# Side-chain preferences of a minibinder for a CopG-family protein

A binder for this site had to cover apolar side chains on the target's helices while accommodating the arginines and glutamates among them. Burying apolar surface is generally favorable, but taking a charged group out of water is costly unless it gains a partner. The target was a CopG-family ribbon-helix-helix protein from Rubrivivax sp., and the binder was an 86-residue helical minibinder.

Target sequence: MSTTTVRLPEDLKLRLDKLAATDGKSTHAFMVEALADTADRIERQQAFEAEVKRRWQRFQRSGEYHTTDDLRAYAMALARGEEIDPPKPRKMIVPAHLKGPSRP

Starting binder: MSELEAIFSAAAKNLINQIKKAKDKERQDALVDQFLNLLINAVIGYGEEGKDIVLRILDKIAEESPDVIPESAKEYLRKIVEEILS

A model of the two together, with the target as the first chain:
């Protein structure tokens, strides 16, 4: 447990006091929860965006993909609630329907 | 709802449920990785049908589980998914 002192604009502090009271919480509890929720949301967003970007770049560089048969089988296993690893990707020339802007 | 959409929707829902239950960050990150792998590869493999399915799944997840996939992250993924086929 650590303590950090934060100077708040008075209007913000009054808003937080009011919101916490309405929610039946101390201002401290309300602020701690709000900060934790905000940090979690930002971290999830950053991780999600980074991973989407990495996967798209990986596909663009490698041409790795899953066949529809492999992908369907994987999806069906997940739909049954199984914990399984994704199938091994296959490598080929990028399918024609996957075109995008010119790459630098 | 097509058979393919039902399969992918159920798969995505089960991954989201596992993400909710994950007790540590490393498992949660691995599950998020599987979730993205499922959706992005659905678009790559099934083209326009895959895109339509993924977009509907994202809408459903945003409505039912906003705490797992934030709206801003959903919009970013939607943008990428739409760009894959454009």
């Amino acid at each position: 447990m650590s303590t950090t002192t934060v100077r708040l604009p008075e209007d913000l502090k009054l808003r937080l006091d009011k919101l916490a009271a309405t929610d039946g919480k101390s201002t401290h509890a309300f602020m701690v929860e709000a900060l934790a929720d905000t940090a979690d949301r930002i971290e999830r967003q950053q991780a999600f965006e980074a991973e989407v970007k990495r996967r798209w770049q990986r596909f663009q560089r490698s041409g790795e993909y899953h066949t529809t048969d492999d992908l369907r089988a994987y999806a069906m296993a997940l739909a049954r609630g199984e914990e399984i690893d994704p199938p091994k990707p296959r490598k080929m020339i990028v399918p024609a329907h996957l075109k995008g802007p010119s790459r630098p | 709802m097509s058979e393919l959409e039902a399969i992918f929707s159920a798969a995505a829902k089960n991954l989201i449920n596992q993400i909710k239950k994950a007790k540590d960050k490393e498992r949660q990150d691995a599950l998020v990785d599987q979730f993205l792998n499922l959706l992005i590869n659905a678009v790559i493999g099934y083209g326009e049908e895959g895109k339509d399915i993924v977009l509907r799944i994202l809408d459903k997840i945003a409505e039912e589980s906003p705490d797992v996939i934030p709206e801003s992250a959903k919009e970013y993924l939607r943008k990428i998914v739409e760009e894959i086929l454009s």

All structures and binding outcomes reported here came from computation, and none was measured.

In the starting complex, binder helix 1 lay along target A75, L78 and A79. Helix 2 ran from target F48 past R55 toward T68, and helix 4 covered target F48, V52 and W56. Each mutant was made from the baseline, meaning the best design up to that point, and compared with it. All mutations were in the binder.

## Contacts along the binder's helices

A10→G + D67→E, compared with the starting baseline, was predicted to produce about equivalent binding. Binder A10 had rested against target A79 from helix 1, while D67, in a loop, had no persistent partner. Glycine removes a methyl group and tends to destabilize helices, whereas glutamate keeps the charge of aspartate on a longer arm. The mutant could not be placed reliably on the target, so contacts did not explain the tie, and the baseline was kept.

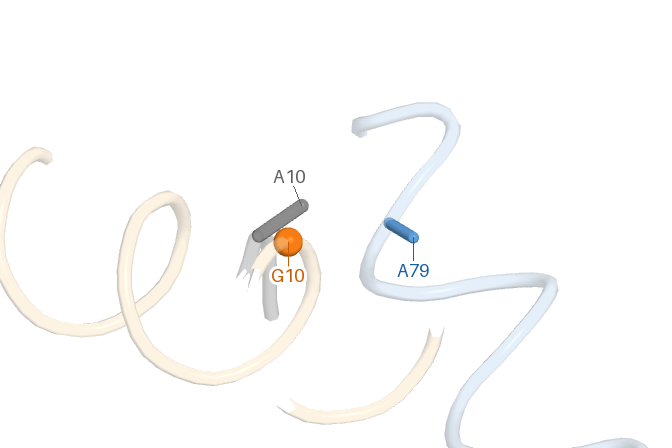
Binder A10→G beside target A79, with the old side chain in gray, the new one in orange and target residues in blue. Only one of the repeated predictions is pictured each time, with dashes for its possible hydrogen bonds; only those that persist from model to model count as bonds in the text.

With Y46→F + I84→A, the binder's affinity was expected to fall. Y46, on helix 2, had lain against target T68 and L71 and hydrogen-bonded to the T68 backbone, which phenylalanine cannot do without a hydroxyl. Binder I84, on helix 4, had touched target W56, and alanine offers much less surface to that ring. Either loss could have contributed, but the mutant's position on the target was uncertain.

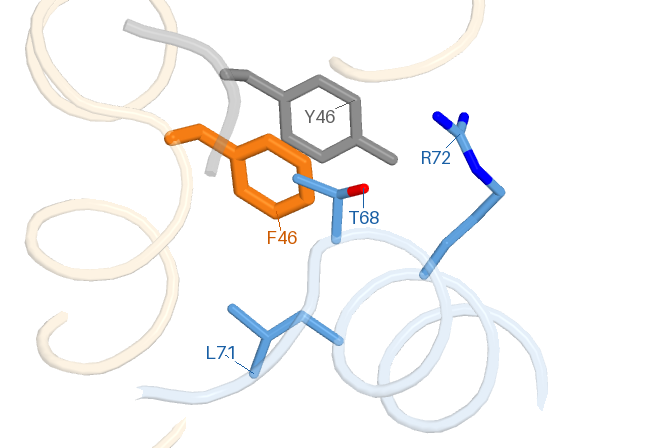
Binder Y46→F with target T68, L71 and R72.

Predicted affinity following N37→R + L77→R decreased relative to the baseline. Binder N37, in the middle of helix 2, had hydrogen-bonded to target R55 and touched P86. L77, on helix 4, had covered target F48 and V52. No dependable complex emerged, but the chemistry suggested two liabilities: a positive charge beside target R55 and another on an apolar patch.

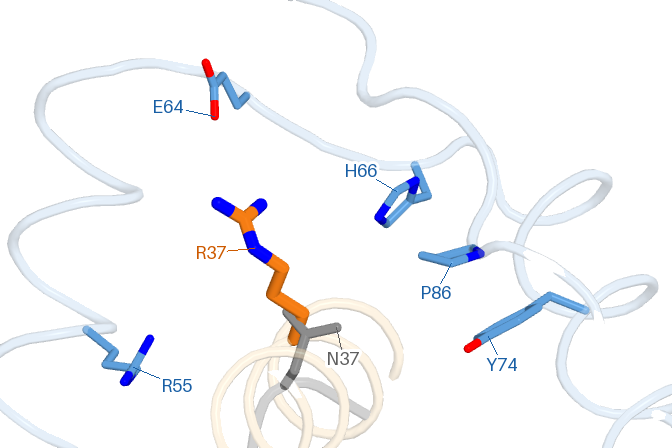
Binder N37→R with target R55, E64, H66, Y74 and P86.

After N14→F + L36→M, the binder showed a loss in computed affinity. N14, on helix 1, had hydrogen-bonded to the backbone of target L78 and A79, a role that a phenyl ring cannot fill. L36, on helix 2, had sat against target F48, E51 and V52, where methionine would remain apolar but be more flexible. The binding geometry was unresolved, and the cost could not be assigned to either mutation.

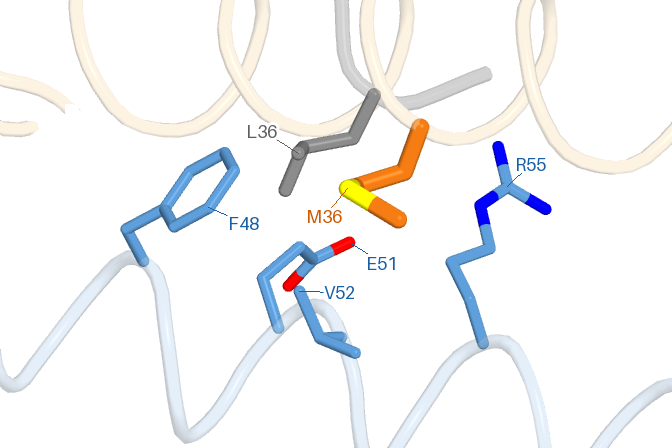
Binder L36→M with target F48, E51, V52 and R55.

## Helix 2 and the surface around target R55

N37→D + I80→V was predicted to strengthen binding greatly. Where asparagine had offered target R55 a neutral hydrogen bond, binder D37 formed a salt bridge, and it also hydrogen-bonded to target H66. On helix 4, V80 kept the contact that isoleucine had made with target V52 and added W56. Binder N41 gained a hydrogen bond to the target H66 backbone, while I44 lost its backbone bond to target H97. Charge pairing was a plausible source of the gain, although neither mutation was tested alone. Both entered the new baseline.

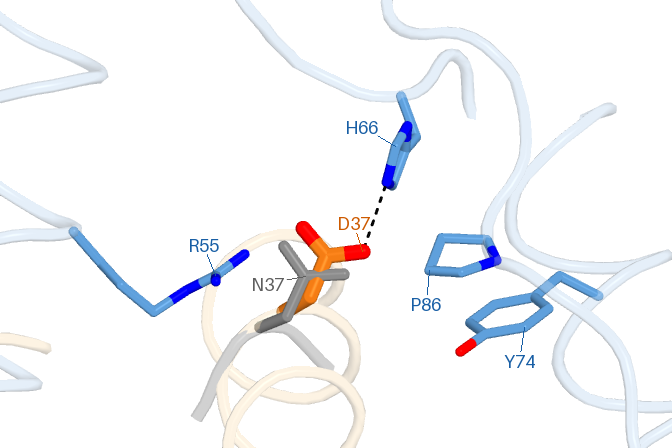
Binder N37→D with target R55, H66, Y74 and P86.

L4→F + L15→Y, compared with this baseline, produced far looser predicted binding. Both positions lay on helix 1, where L4 had only grazed target R72 and L15 had rested on target L78. Tyrosine may have been too bulky or polar for that leucine-to-leucine contact. However, the mutant had no well-defined placement, and a cost from F4 could not be excluded.

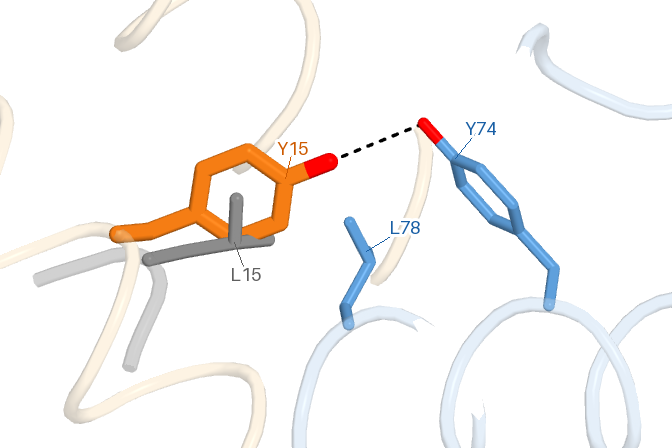
Binder L15→Y with target Y74 and L78.

With L36→P, the binder's affinity was expected to fall sharply. L36 had been central to the interface, touching target F48, E51, V52 and R55. Proline lacks both the reach of leucine and the backbone NH needed within a helix, so it probably removed packing and distorted helix 2 at once. No trustworthy complex was obtained to confirm this.

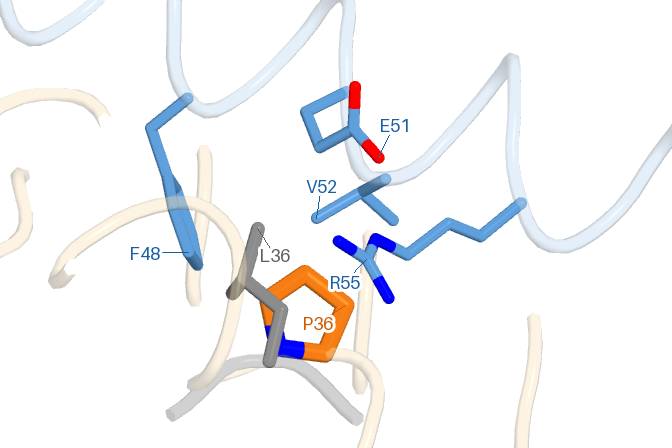
Binder L36→P with target F48, E51, V52 and R55.

Predicted affinity following N14→G + D37→L decreased steeply. G14 made no lasting contact, giving up the hydrogen bonds from binder N14 to the backbone of target L78 and A79. L37 touched target R55, H66, Y74 and P86, but lacked the aspartate's salt bridge to R55 and hydrogen bond to H66. Binder N41 also lost its bond to the H66 backbone. Wider apolar contact apparently did not make up for the missing polar interactions, though the two mutations shared the result.

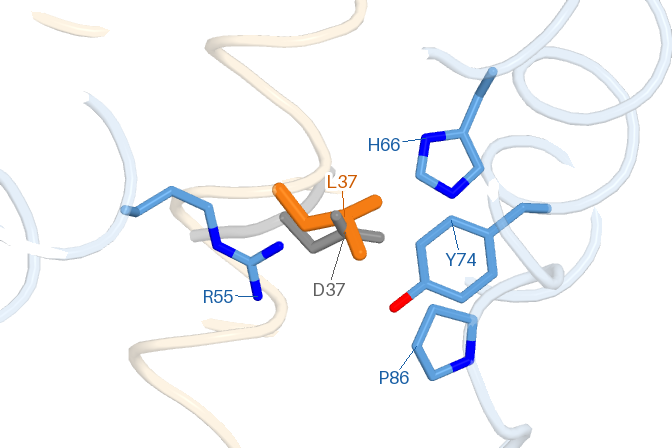
Binder D37→L with target R55, H66, Y74 and P86.

## The ends of helix 2 and their neighbors

After I44→P, the binder showed a large loss in modelled affinity. I44, near the C-terminal end of helix 2, had lain against the rings of target F59 and Y65. The mutant could not be positioned with confidence. Proline likely disturbed the end of the helix while offering less apolar surface to those rings.

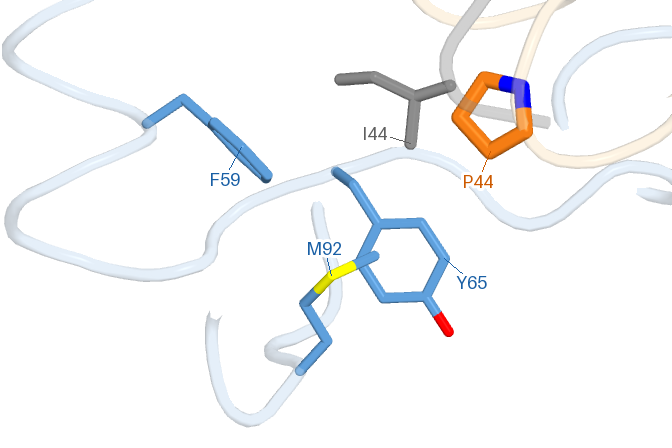
Binder I44→P, laid onto the earlier design's pose, with target F59, Y65 and M92.

Q28→F was predicted to strengthen binding substantially. Q28, near the start of helix 2, had no stable partner, whereas F28 packed against target R44, A47 and F48. A phenyl ring suits such a patch, which offers an aromatic neighbor, a methyl group and the long arm of an arginine. The gain came even though binder D33 lost its salt bridge to target R55 and binder K25 and D29 approached like charges on target R54 and E51, respectively. As the only mutation, F28 accounted for the improvement, and it joined the baseline.

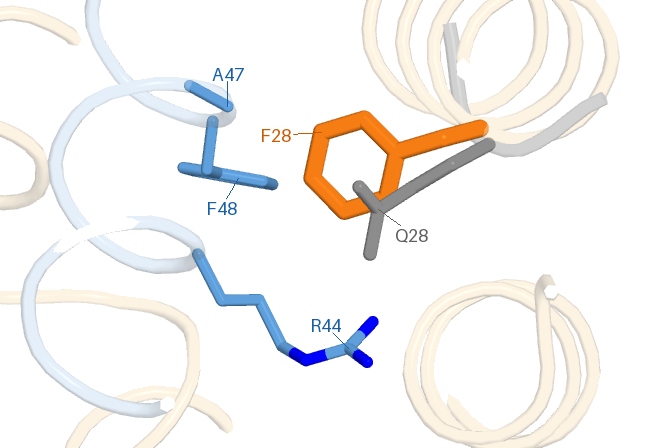
Binder Q28→F with target R44, A47 and F48, with the old binder laid onto the new pose.

Y46→S, compared with the updated baseline, produced much looser predicted binding. The tyrosine had covered target T68 and L71. Serine hydrogen-bonded to T68 but supplied none of that packing, and binder I40 also lost contact with target F59. A small hydroxyl-bearing residue thus appeared to be a poor substitute for the whole tyrosine side chain.

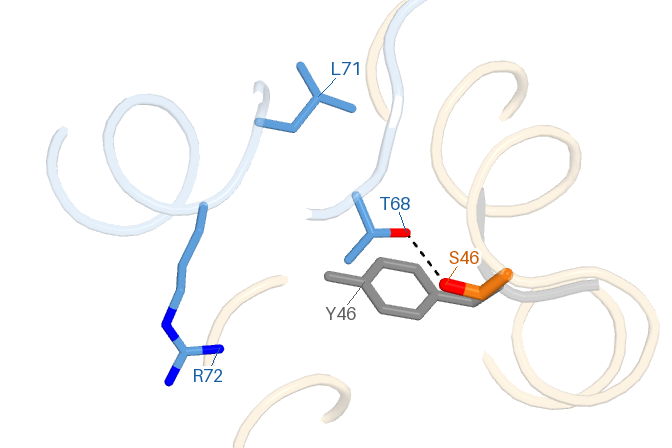
Binder Y46→S with target T68, L71 and R72.

With Q34→F + L38→F, the binder's affinity was expected to drop markedly. Both mutations lay in the middle of helix 2. F34 touched target Y74 and P86 but could not keep the glutamine's hydrogen bond to Y74. F38 contacted target L71 in place of A75, and binder N14 lost its bond to the target A79 backbone. The rings may have displaced a closer fit, although their separate effects were unknown.

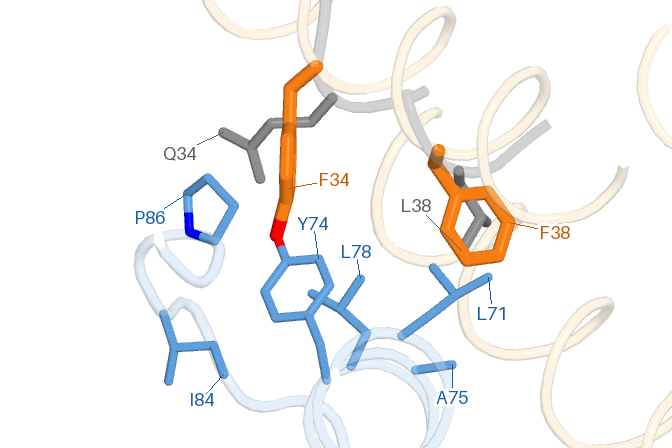
Binder Q34→F + L38→F with target L71, Y74, A75, L78, I84 and P86.

Predicted affinity following L85→A was roughly maintained. Neither leucine nor alanine at this position in the binder's C-terminal tail engaged the target consistently, which probably explained the tolerance. Some contacts shifted elsewhere without a clear net effect, and the mutation was not retained.

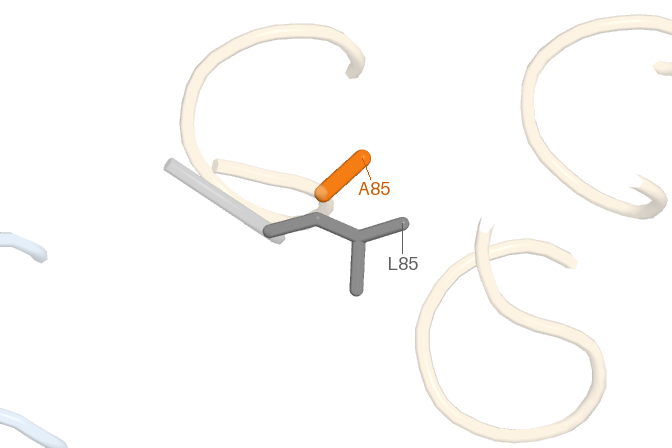
Binder L85→A, with no target residue close enough to be drawn.

After V32→T + I44→L, the binder showed a gain in computed affinity. T32 kept the valine's contacts with target F48 and E51 but no longer touched V52. Its hydroxyl may have suited the partly polar surroundings, though no hydrogen bond from it was seen. L44 stayed on target F59 and exchanged Y65 for M92, remaining apolar and, unlike proline, well suited to a helix. Elsewhere, binder D67 gained a salt bridge to target R44, and binder Q34 bonded to the backbone of target I84. The mutations were carried forward together, with neither credited alone.

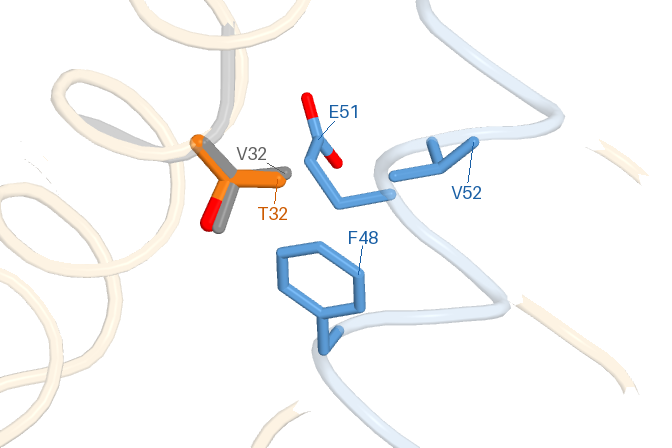
Binder V32→T with target F48, E51 and V52.

## The surfaces around target F48 and T68

V68→A was predicted to weaken binding. Binder V68, in the loop before helix 4, had packed against target F48, which the shorter alanine scarcely reached. Binder L36 also lost contact with target W56. New polar contacts, including a salt bridge from binder D33 to target R55, apparently did not offset the thinner apolar cover.

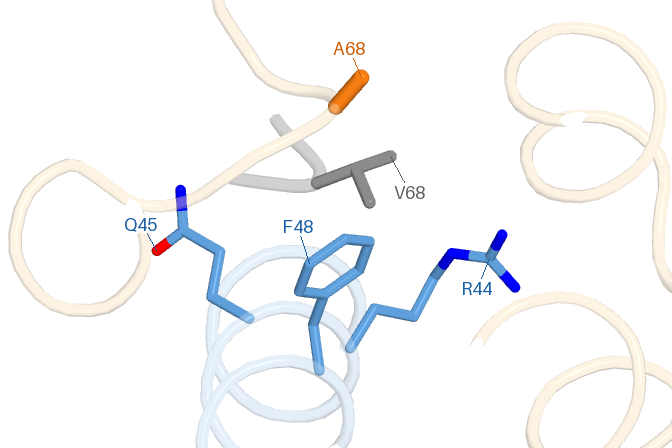
Binder V68→A with target R44, Q45 and F48.

I7→E + Y46→W, compared with the baseline, produced far looser predicted binding. I7 had covered target A75 and M76, whereas E7 only brushed these and A79, a patch with little to offer a carboxylate. W46 made only marginal contact with target T68 despite its larger ring. Binder F8 and A11 also lost contacts with the target, suggesting that helix 1 had loosened. Either mutation could have contributed.

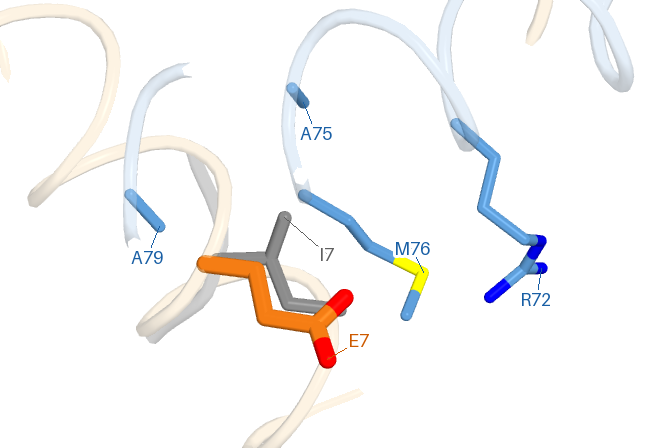
Binder I7→E with target R72, A75, M76 and A79.

With F28→W, the binder's affinity was expected to fall. W28 kept the phenylalanine's contacts with target R44, A47 and F48 and extended to E51, while binder D29 and D33 lost their packing against E51. The contacts gave no clear explanation. Since phenylalanine had also outperformed glutamine here, the patch may have favored an apolar ring of moderate size.

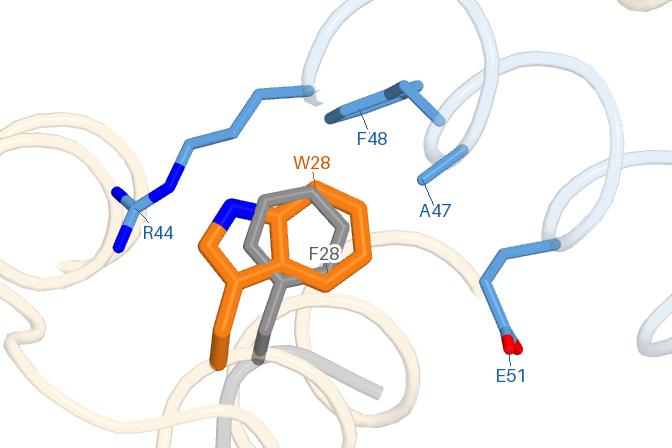
Binder F28→W with target R44, A47, F48 and E51.

Predicted affinity following Y46→Q + A73→H decreased sharply. Glutamine removed the ring that had rested on target T68. Binder A73, on helix 4, had sat against target F48 and E49, where histidine may have been too large. The mutant's arrangement on the target was uncertain, so both explanations remained tentative.

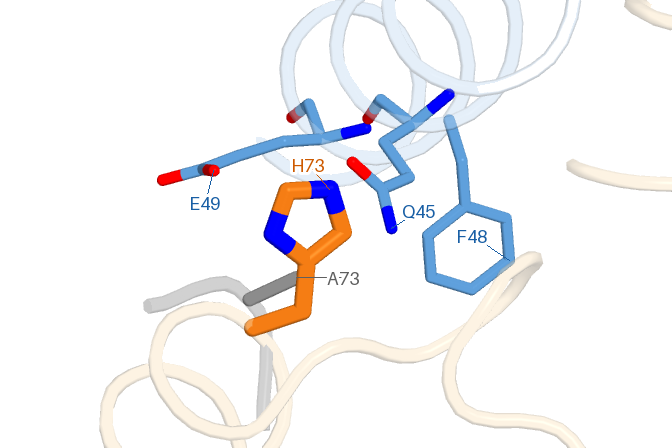
Binder A73→H, laid onto the earlier design's pose, with target Q45, F48 and E49.

After L77→F, the binder showed a loss in modelled affinity. Both side chains touched target V52, so the direct contact did not explain the result. Binder L36 lost contact with target W56 and binder D33 rearranged against target R55, suggesting that the ring altered nearby packing. Together with the earlier arginine mutant, this was consistent with a preference for a medium-sized aliphatic residue.

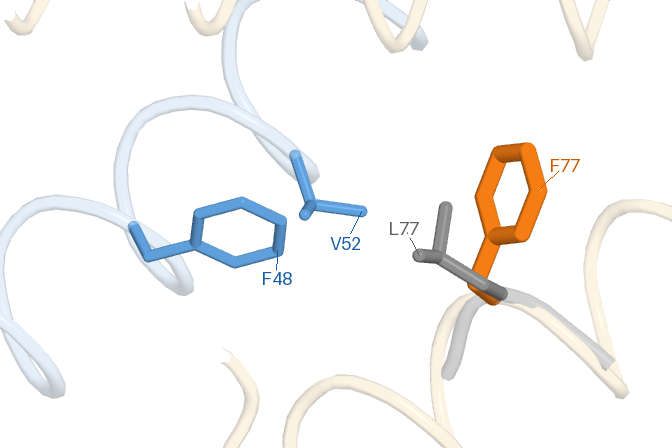
Binder L77→F with target F48 and V52.

## What the target favored in a binder

The best design carried Q28→F + V32→T + N37→D + I44→L + I80→V. It was predicted to bind far more tightly than the starting binder, with a confidently modelled interface.

Final binder: MSELEAIFSAAAKNLINQIKKAKDKERFDALTDQFLDLLINAVLGYGEEGKDIVLRILDKIAEESPDVIPESAKEYLRKVVEEILS

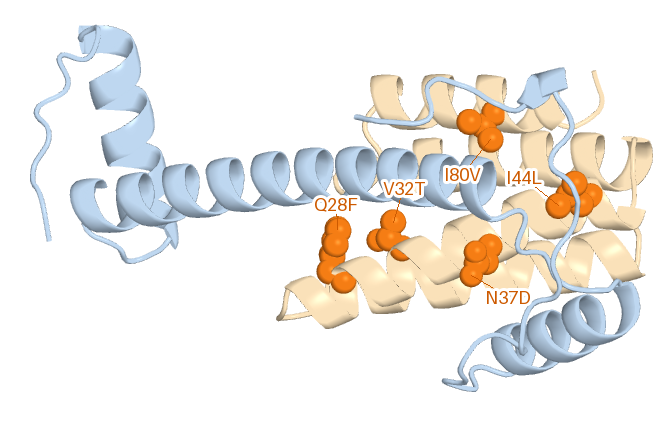
The whole final complex, with the target in pale blue, the binder in pale orange and the side chains that differ from the start as orange spheres.

The predictions favored closely fitted apolar cover around target F48, V52 and W56. Single mutations supported phenylalanine at binder position 28, valine over alanine at 68, and leucine at 36 and 77. Toward the far end of helix 2, they favored an aliphatic residue at 44 against target F59 and tyrosine at 46 against target T68. Every mutant that replaced Y46 fared worse, although only serine was tested alone.

Paired mutations gave less direct support for aspartate at binder position 37, opposite target R55, and for T32 and V80. They also favored keeping N14 and Q34 as hydrogen-bond partners for the target L78–A79 backbone and Y74, respectively, and keeping I7, L15 and L38 against the apolar face formed by target A75, M76 and L78.

The predictions argued against proline in helix 2 and against extra bulk at binder positions 28 and 77. More tentatively, they disfavored charges on apolar patches, a positive charge beside target R55, and apolar replacements for hydrogen-bonding side chains. The clearest single gain in predicted affinity came from giving a previously unengaged binder position a ring that matched the target surface beside it.